Researcher: The target is a thioredoxin family protein from the Terrabacteria group.

Target sequence: MDVLLLTQNDCGFCTQAKELLARLSGEYGFSVSTLDLNSTGGQALAMCGGVLFPPGIFLDGEPFSYGRPSERKLRREIERRLRSVQGDAHAIP

Starting antibody Fv, numbered sequentially along each chain: VH: EVKLEESGGGLVQPGGSMKLSCVASGFTESIYFINWVRQSPEKGLEWVAEILIIVRSLVTYYAESVKGRFTISSDKSKRSVYLQMNNLRAEDTGIYFCSLEVPPFDYWGQGTLVTVSS VL: QAVVTQESALTTSPGETVTLTCRSSTGAVTTANEPNWVQEKPDHLFTGLIGGISDRAPGVPARFSGSLIGDKAALTITGAQTDDEAIYFCALRYNGHLVFGGGTKLTVL

In silico complex, binder last:
């Protein structure tokens, strides 16, 4: 599972999201990529993902949320995705 | 470990065509960007094209000097990116590198030589 | 149209601190320019060092650090080593276009 944080300077919710994702990354073992909203890639991603206000959070490349972060919603979705990845070990070639 | 392998370079006459390939491996991220960059004694490092790999879309950018002649494309399932180069000119001669950005980090391949000469 | 300017050459000594700079012709360097630093060693061996202004790539020694200083991006080597002798490129992005500087040749004597 990979997480991308779309962020910008002087953004209180971006700071909260960074801190939250750092904590959850340590707990669940996923990596976090960061991209500035004002960069060319950041603008393209915001457009594609419907991000109206920073921060934007993308899980496995899919838009998940923008604006005020929610730890409860993040934990629920992270756990759901990690449970799905742990599929039947007998299915591995 | 992230690994990039370029291929497809060689000798070609002016006006000719060539297709470069870049295979990227050793990463799992779903959003990543691939750049082609060329190096020559006359111009140093010169950016050529970029493709932004986003699960739901692709976004491409081209240097003005190659726009209309070069096309960047991808095969997401193979984590491969291609540079189709048409109507080649002597000034397109150089070592062509692909670089992978997994934001914010860049990784570089070893390059493939393209020589455009009569 | 943007021009990225770097020192053409710098000389330092083992153990010294040296700072390489990266200037944009369009104004102050910001996060929107996505400043990054790449090291070139012989023969054409490129290694990404710094992205996102100050984020050190995995495996890059801690003596390398990136920052914004005034209107410029900067790469600082704290305690230079002889194997840091290389060419260092910075790159800045403008509306999807990536522009490289001319590179700084660092000599460590």

The structures and binding effects all come from computer models, not measurements.

The first mutant is VH L58V. What does Leu58 touch, and what happens?

Modeller: Leu58, in CDR-H2, has no stable hold on the target. The mutant ranks better and becomes the parent. Valine makes no steady contact either, but VH Ile54 gains packing against target Ala44, while VL Thr31 loses its hydrogen bond to target Asp36. The benefit is presumably indirect.

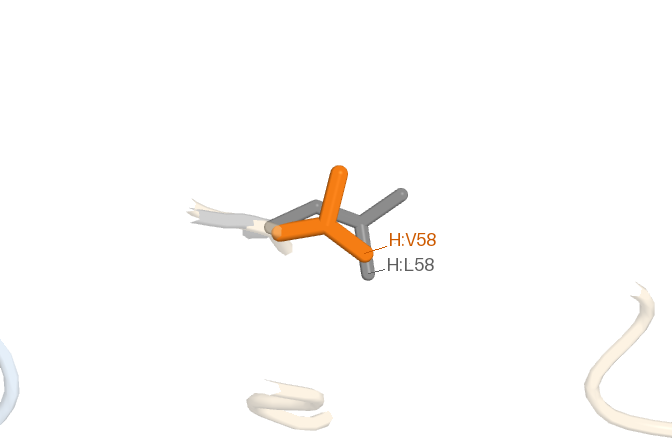
VH L58V, with no target residue near enough to draw; close-ups show old side chains in gray, new ones in orange and target residues in blue. These views use one predicted model apiece and draw its polar contacts as dashes; the text follows the consensus of the predictions, so the two can differ.

Researcher: What about VH E29L/V102N with VL A32S?

Modeller: Glu29 in CDR-H1 rests against target Asp2, Val102 in CDR-H3 grazes target Ser33, and Ala32 in CDR-L1 grazes target Asn38. Computed binding goes down sharply, so the parent stays. The complex cannot be placed reliably, leaving no contacts to show which swap is responsible.

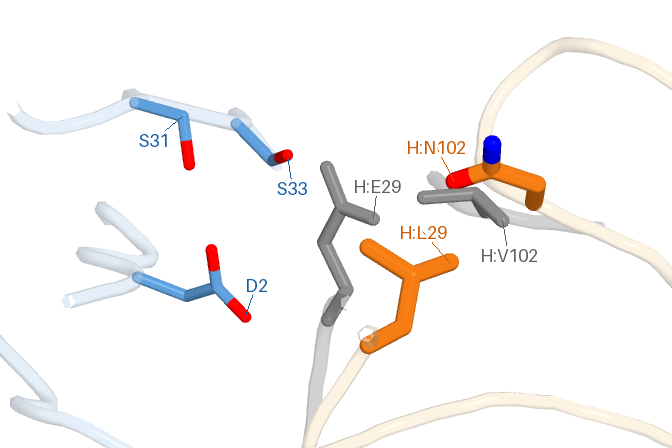
VH E29L/V102N with target Asp2, Ser31 and Ser33.

Researcher: And VH E29K/I54W/P103I?

Modeller: Glu29 lies against target Asp2, Ile54 against Ala44 and Leu45 on the target's helix, and CDR-H3 Pro103 against target Leu35. This ranks far worse and is dropped. Again there is no trustworthy pose. Tryptophan might crowd the helix, but the charge reversal or the loss of proline could matter as much.

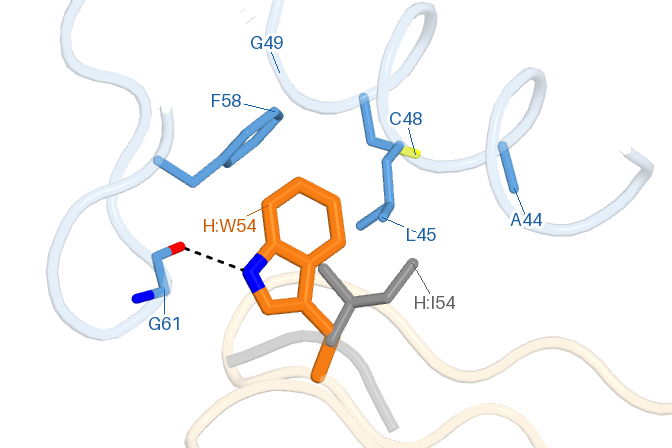
VH I54W with target Ala44, Leu45, Cys48, Gly49, Phe58 and Gly61.

Researcher: How does VL Y94L do?

Modeller: Tyr94 sits in CDR-L3 without a lasting target contact. Predicted affinity is higher, and the swap is kept. Leucine also stays off the target, but VL Thr31 regains its hydrogen bond to target Asp36 and packs against target Asn9. VH Ile54 loses target Ala44, and VL Glu34 loses a bond to the backbone of target Thr40. The smaller side chain may let the light-chain loops settle differently.

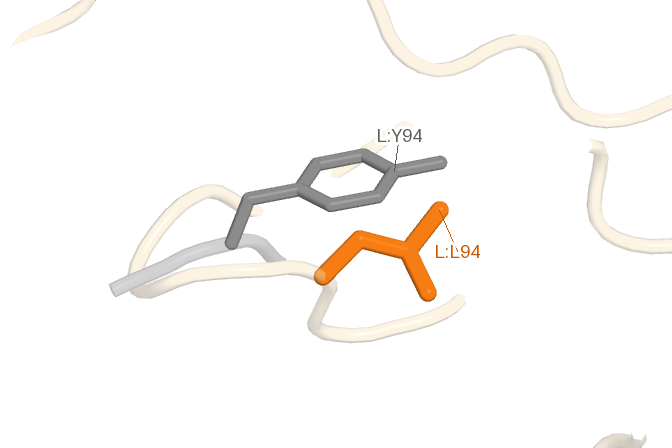
VL Y94L, with no target residue near enough to draw.

Researcher: What does VH S30N/I31F do?

Modeller: In CDR-H1, Ser30 hydrogen-bonds to target Asp2 through both backbone and side chain, and touches target Asp60. Ile31 nestles among target Leu4, Leu45, Phe58 and Gly61. Computed binding drops steeply, and the pair is discarded. No dependable pose emerges. Both replacements are larger, so crowding is plausible, though unconfirmed.

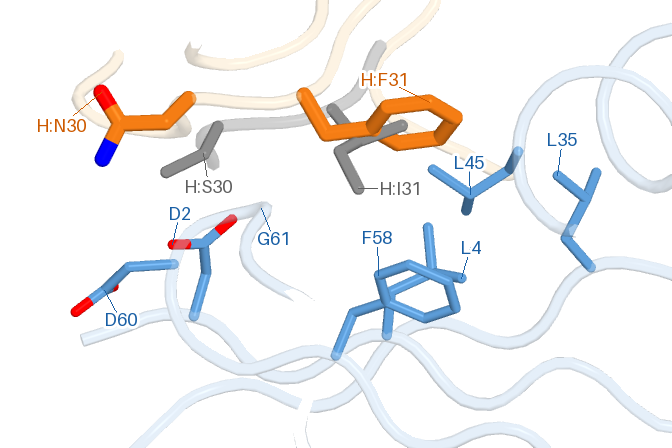
VH S30N/I31F with target Asp2, Leu4, Leu35, Leu45, Phe58, Asp60 and Gly61.

Researcher: And VH I31V with VL A32G?

Modeller: Ile31 occupies that same hydrophobic patch, and Ala32 leans on target Asn38. The mutant ranks worse, leaving the parent in place. Valine retains only target Leu4, while glycine just skims target Asp36, Asn38 and Ser39. Each swap removes a methyl group and loosens packing, so either could contribute.

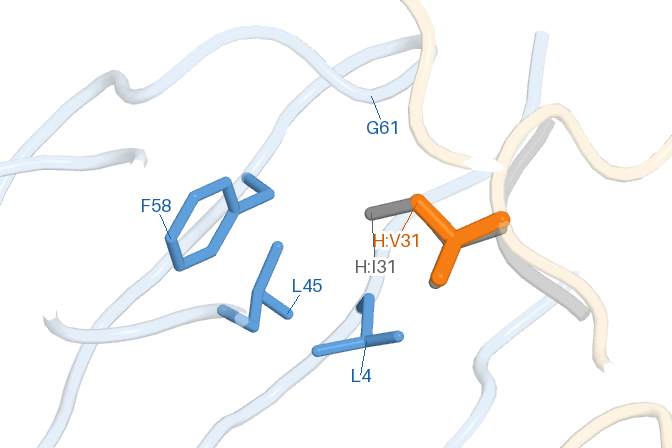
VH I31V with target Leu4, Leu45, Phe58 and Gly61.

Researcher: What comes of VH I54M/D106N?

Modeller: Ile54 now lies on target Leu45 and Cys48, while Asp106 in CDR-H3 has no regular partner on the target. Predicted affinity is much higher, and this becomes the parent. Methionine touches the same residues, and asparagine still makes no steady contact. A flexible hydrophobic chain may fit the helix better, or removing a negative charge may help near the target's aspartates. The contacts cannot separate these explanations.

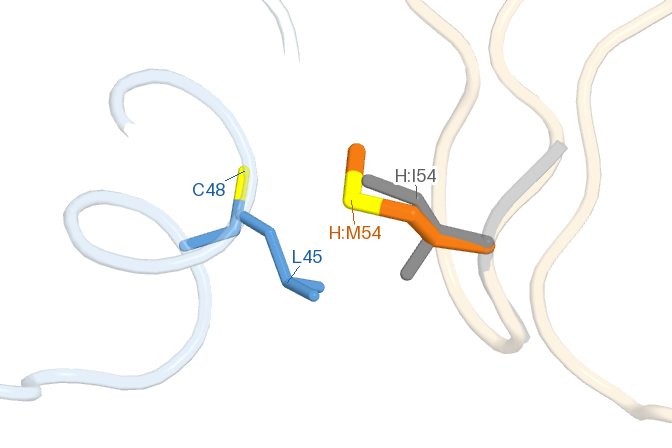
VH I54M with target Leu45 and Cys48.

Researcher: What about VH P104G?

Modeller: Pro104 in CDR-H3 only brushes target Thr34. Computed binding goes down, so proline stays. Glycine loses that touch, and neighbouring VH Pro103 loses both its backbone hydrogen bond with target Thr34 and its packing on target Leu35. The rigid proline probably holds the loop in shape against this strand.

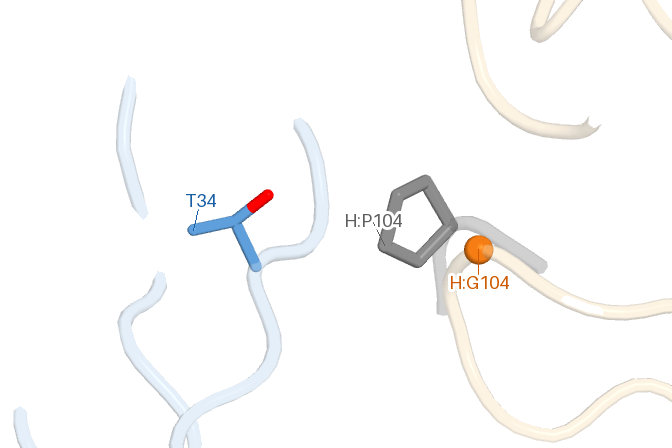
VH P104G with target Thr34.

Researcher: How does VH E101R/V102I with VL A57I fare?

Modeller: Glu101 in CDR-H3 and Ala57 in CDR-L2 have no persistent target contacts, and Val102 grazes target Ser33. The mutant ranks better, and all three swaps carry forward. Arg101 just reaches target Leu35, Ile102 still grazes Ser33, and VL Ile57 stays clear. Such small contact changes explain little. The added positive charge may suit the acidic surroundings, but no salt bridge appears.

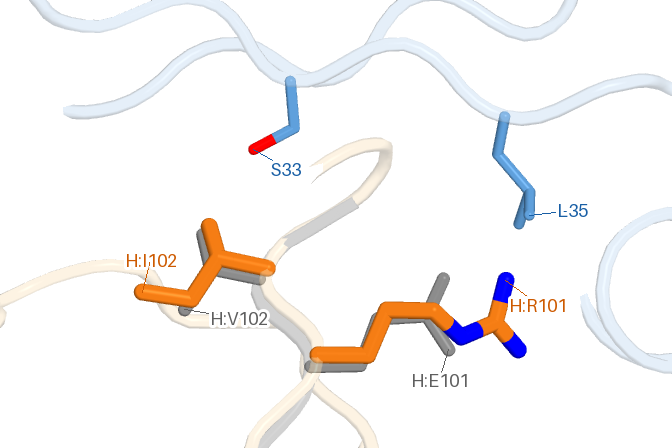
VH E101R/V102I with target Ser33 and Leu35.

Researcher: And VH E29F with VL A32V/E34P?

Modeller: Glu29 now hydrogen-bonds to target Ser31. In CDR-L1, Ala32 meets target Asn38 and Glu34 meets target Ser39. Predicted affinity is lower, and the parent stands. Phenylalanine spreads over target Asp2, Ser31, Val32 and Ser33, valine keeps Asn38, and proline loses Ser39. VL Thr31 gains a hydrogen bond to target Asn9. The new contacts may not repay the loss of the glutamates, or proline may distort the loop.

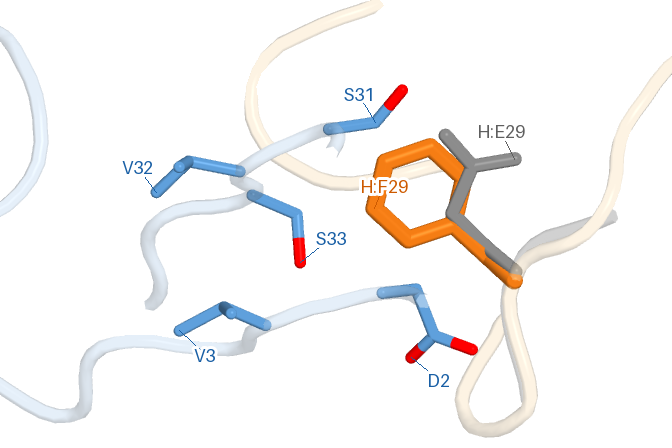
VH E29F with target Asp2, Val3, Ser31, Val32 and Ser33.

Researcher: What happens with VH E29V and VL A32Y?

Modeller: Glu29 starts out bonded to target Ser31, and Ala32 against target Asn38. This ranks much worse and is set aside. Valine trades the bond for packing on target Asp2, while tyrosine stays on Asn38. VL Thr31 and Glu34 gain hydrogen bonds to target Asn9 and Ser39, respectively. Both positions may suit their original side chains better, but the contacts do not explain so large a loss.

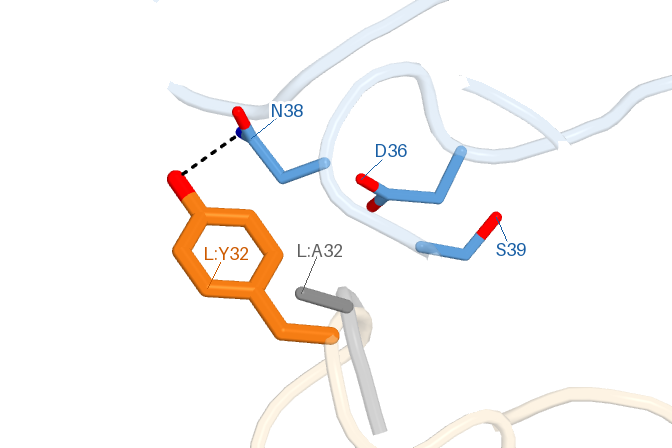
VL A32Y with target Asp36, Asn38 and Ser39.

Researcher: What about VH F33A/P103V?

Modeller: Phe33 in CDR-H1 covers target Leu35 and Gly41. Pro103 also touches Leu35 and bonds backbone to backbone with target Thr34. Computed binding falls a long way, and neither swap is kept. Alanine loses contact, while valine retains Leu35 but shifts its backbone bond to target Ser33. VH Glu29 and Ser30 lose their bonds to target Ser31 and Asp2, although Glu29 now touches Asp2 and VL Ala32 bonds to target Asp36. Losing the ring and reshaping CDR-H3 may together shift the whole fit.

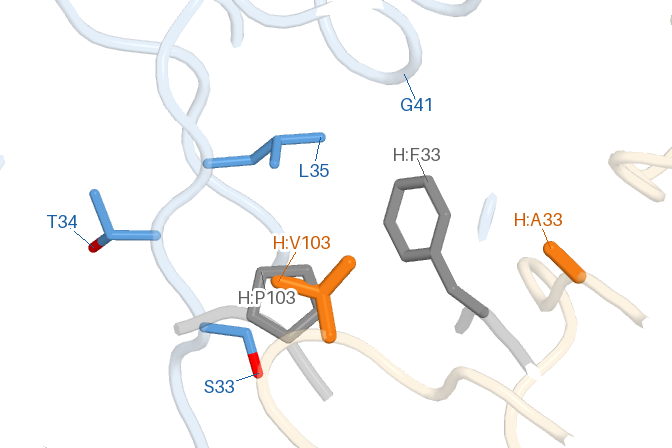
VH F33A/P103V with target Ser33, Thr34, Leu35 and Gly41.

Researcher: And VH L52I with VL T31R?

Modeller: Leu52 in CDR-H2 lightly touches target Gly41 and Ala44, and Thr31 in CDR-L1 hydrogen-bonds to target Asp36. The mutant ranks worse, so the parent is unchanged. Isoleucine adds a faint touch of target Leu45. Arginine lies against Asp36 without the hydrogen bond, suggesting that opposite charge cannot replace suitable geometry, though the VH swap may share the blame.

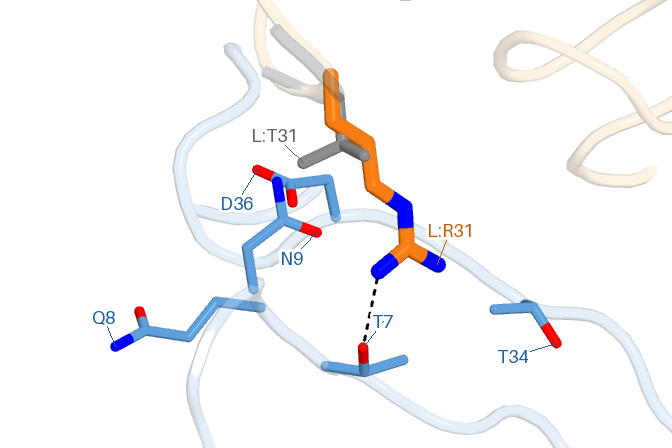
VL T31R with target Thr7, Gln8, Asn9, Thr34 and Asp36.

Researcher: What does VL T31V do alone?

Modeller: It removes the hydroxyl that bonds to target Asp36. Predicted affinity is lower, and threonine stays. Valine has nearly the same shape and still touches Asp36, but cannot donate a hydrogen bond. That points to the hydroxyl as the useful feature.

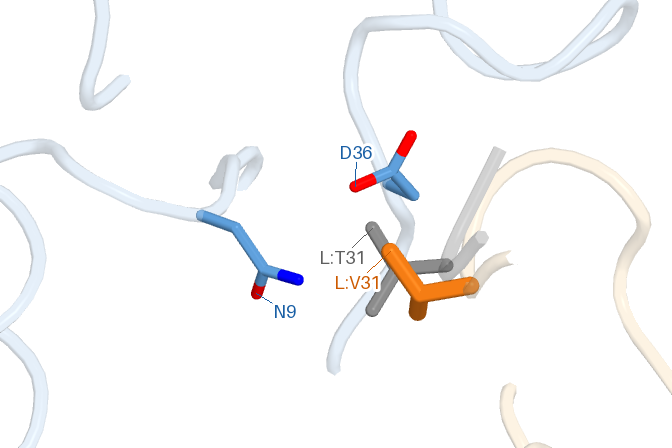
VL T31V with target Asn9 and Asp36.

Researcher: How about VH S30T/I31L with VL T31I?

Modeller: Ser30 bonds to target Asp2, Ile31 fills the hydrophobic patch, and VL Thr31 bonds to target Asp36. Computed binding goes down substantially, and the mutant is dropped. VH Thr30 bonds to the backbone of target Asp60 and Gly61 instead. Leucine keeps target Leu45 and Gly61 but loses Leu4 and Phe58, and VL Ile31 merely packs on Asp36. Elsewhere, VH Glu29, Val59 and Pro103 gain contacts with target Asp2, Ala44 and Ser33, respectively. These apparently cannot offset the lost bonds and poorer fit.

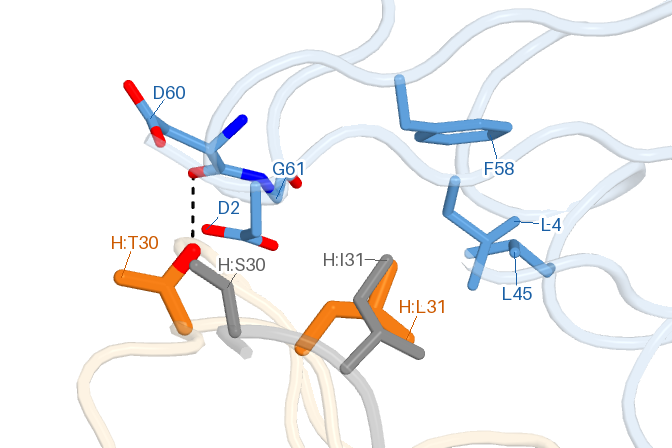
VH S30T/I31L with target Asp2, Leu4, Leu45, Phe58, Asp60 and Gly61.

Researcher: And VL G96L?

Modeller: Gly96 in CDR-L3 skims target Thr40. The ranking is about the same, so the parent is retained. Leucine also only skims Thr40, although the backbone of VL Asn95 gains a hydrogen bond to it. This edge seems to tolerate bulk without rewarding it.

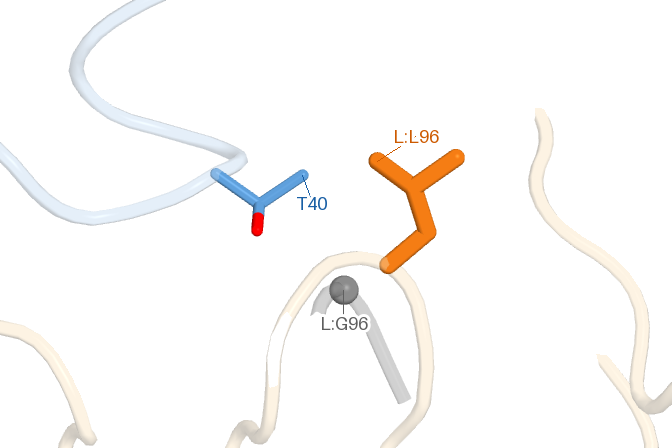
VL G96L with target Thr40.

Researcher: What about VH S57Q?

Modeller: Ser57 in CDR-H2 has a glancing contact with target Cys48. Predicted affinity is essentially unchanged, and serine stays. Glutamine reaches far enough to pack on Cys48, but a polar side chain probably gains little there.

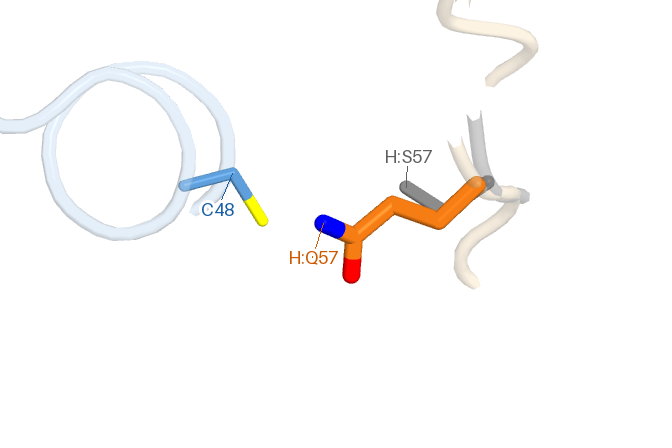
VH S57Q with target Cys48.

Researcher: Which design is best overall?

Modeller: The one carrying VH I54M/L58V/E101R/V102I/D106N and VL A57I/Y94L. It ranks far better than the start, and its interface is modelled with confidence.

Final sequences: VH: EVKLEESGGGLVQPGGSMKLSCVASGFTESIYFINWVRQSPEKGLEWVAEILIMVRSVVTYYAESVKGRFTISSDKSKRSVYLQMNNLRAEDTGIYFCSLRIPPFNYWGQGTLVTVSS VL: QAVVTQESALTTSPGETVTLTCRSSTGAVTTANEPNWVQEKPDHLFTGLIGGISDRIPGVPARFSGSLIGDKAALTITGAQTDDEAIYFCALRLNGHLVFGGGTKLTVL

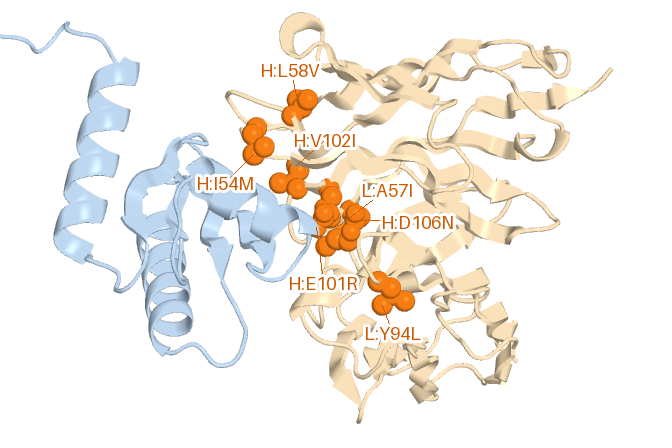
The final complex, with the target in pale blue, the binder in pale orange and side chains that differ from the start as orange spheres.

Researcher: What does this target want from a binder?

Modeller: The predictions favor closely fitted hydrophobic side chains at the centre: VH Ile31 against target Leu4, Leu45 and Phe58, VH Phe33 over Leu35 and Gly41, and VH Met54 on Leu45 and Cys48. Around them, they favor small hydroxyl side chains facing the target's aspartates, VH Ser30 at Asp2 and VL Thr31 at Asp36. VH Pro103 and Pro104 appear to hold CDR-H3 against the target strand at Thr34 and Leu35.

Gains come with swaps at or behind the interface edge, and two of the kept mutants make CDR-H3 less acidic. The clearest things to avoid are removing the VL Thr31 hydroxyl and putting glycine at VH position 104. Every mutant altering VH Glu29, VH Ile31 or VL Ala32 also ranks worse, though always with other swaps, so the predictions tentatively favor leaving those alone.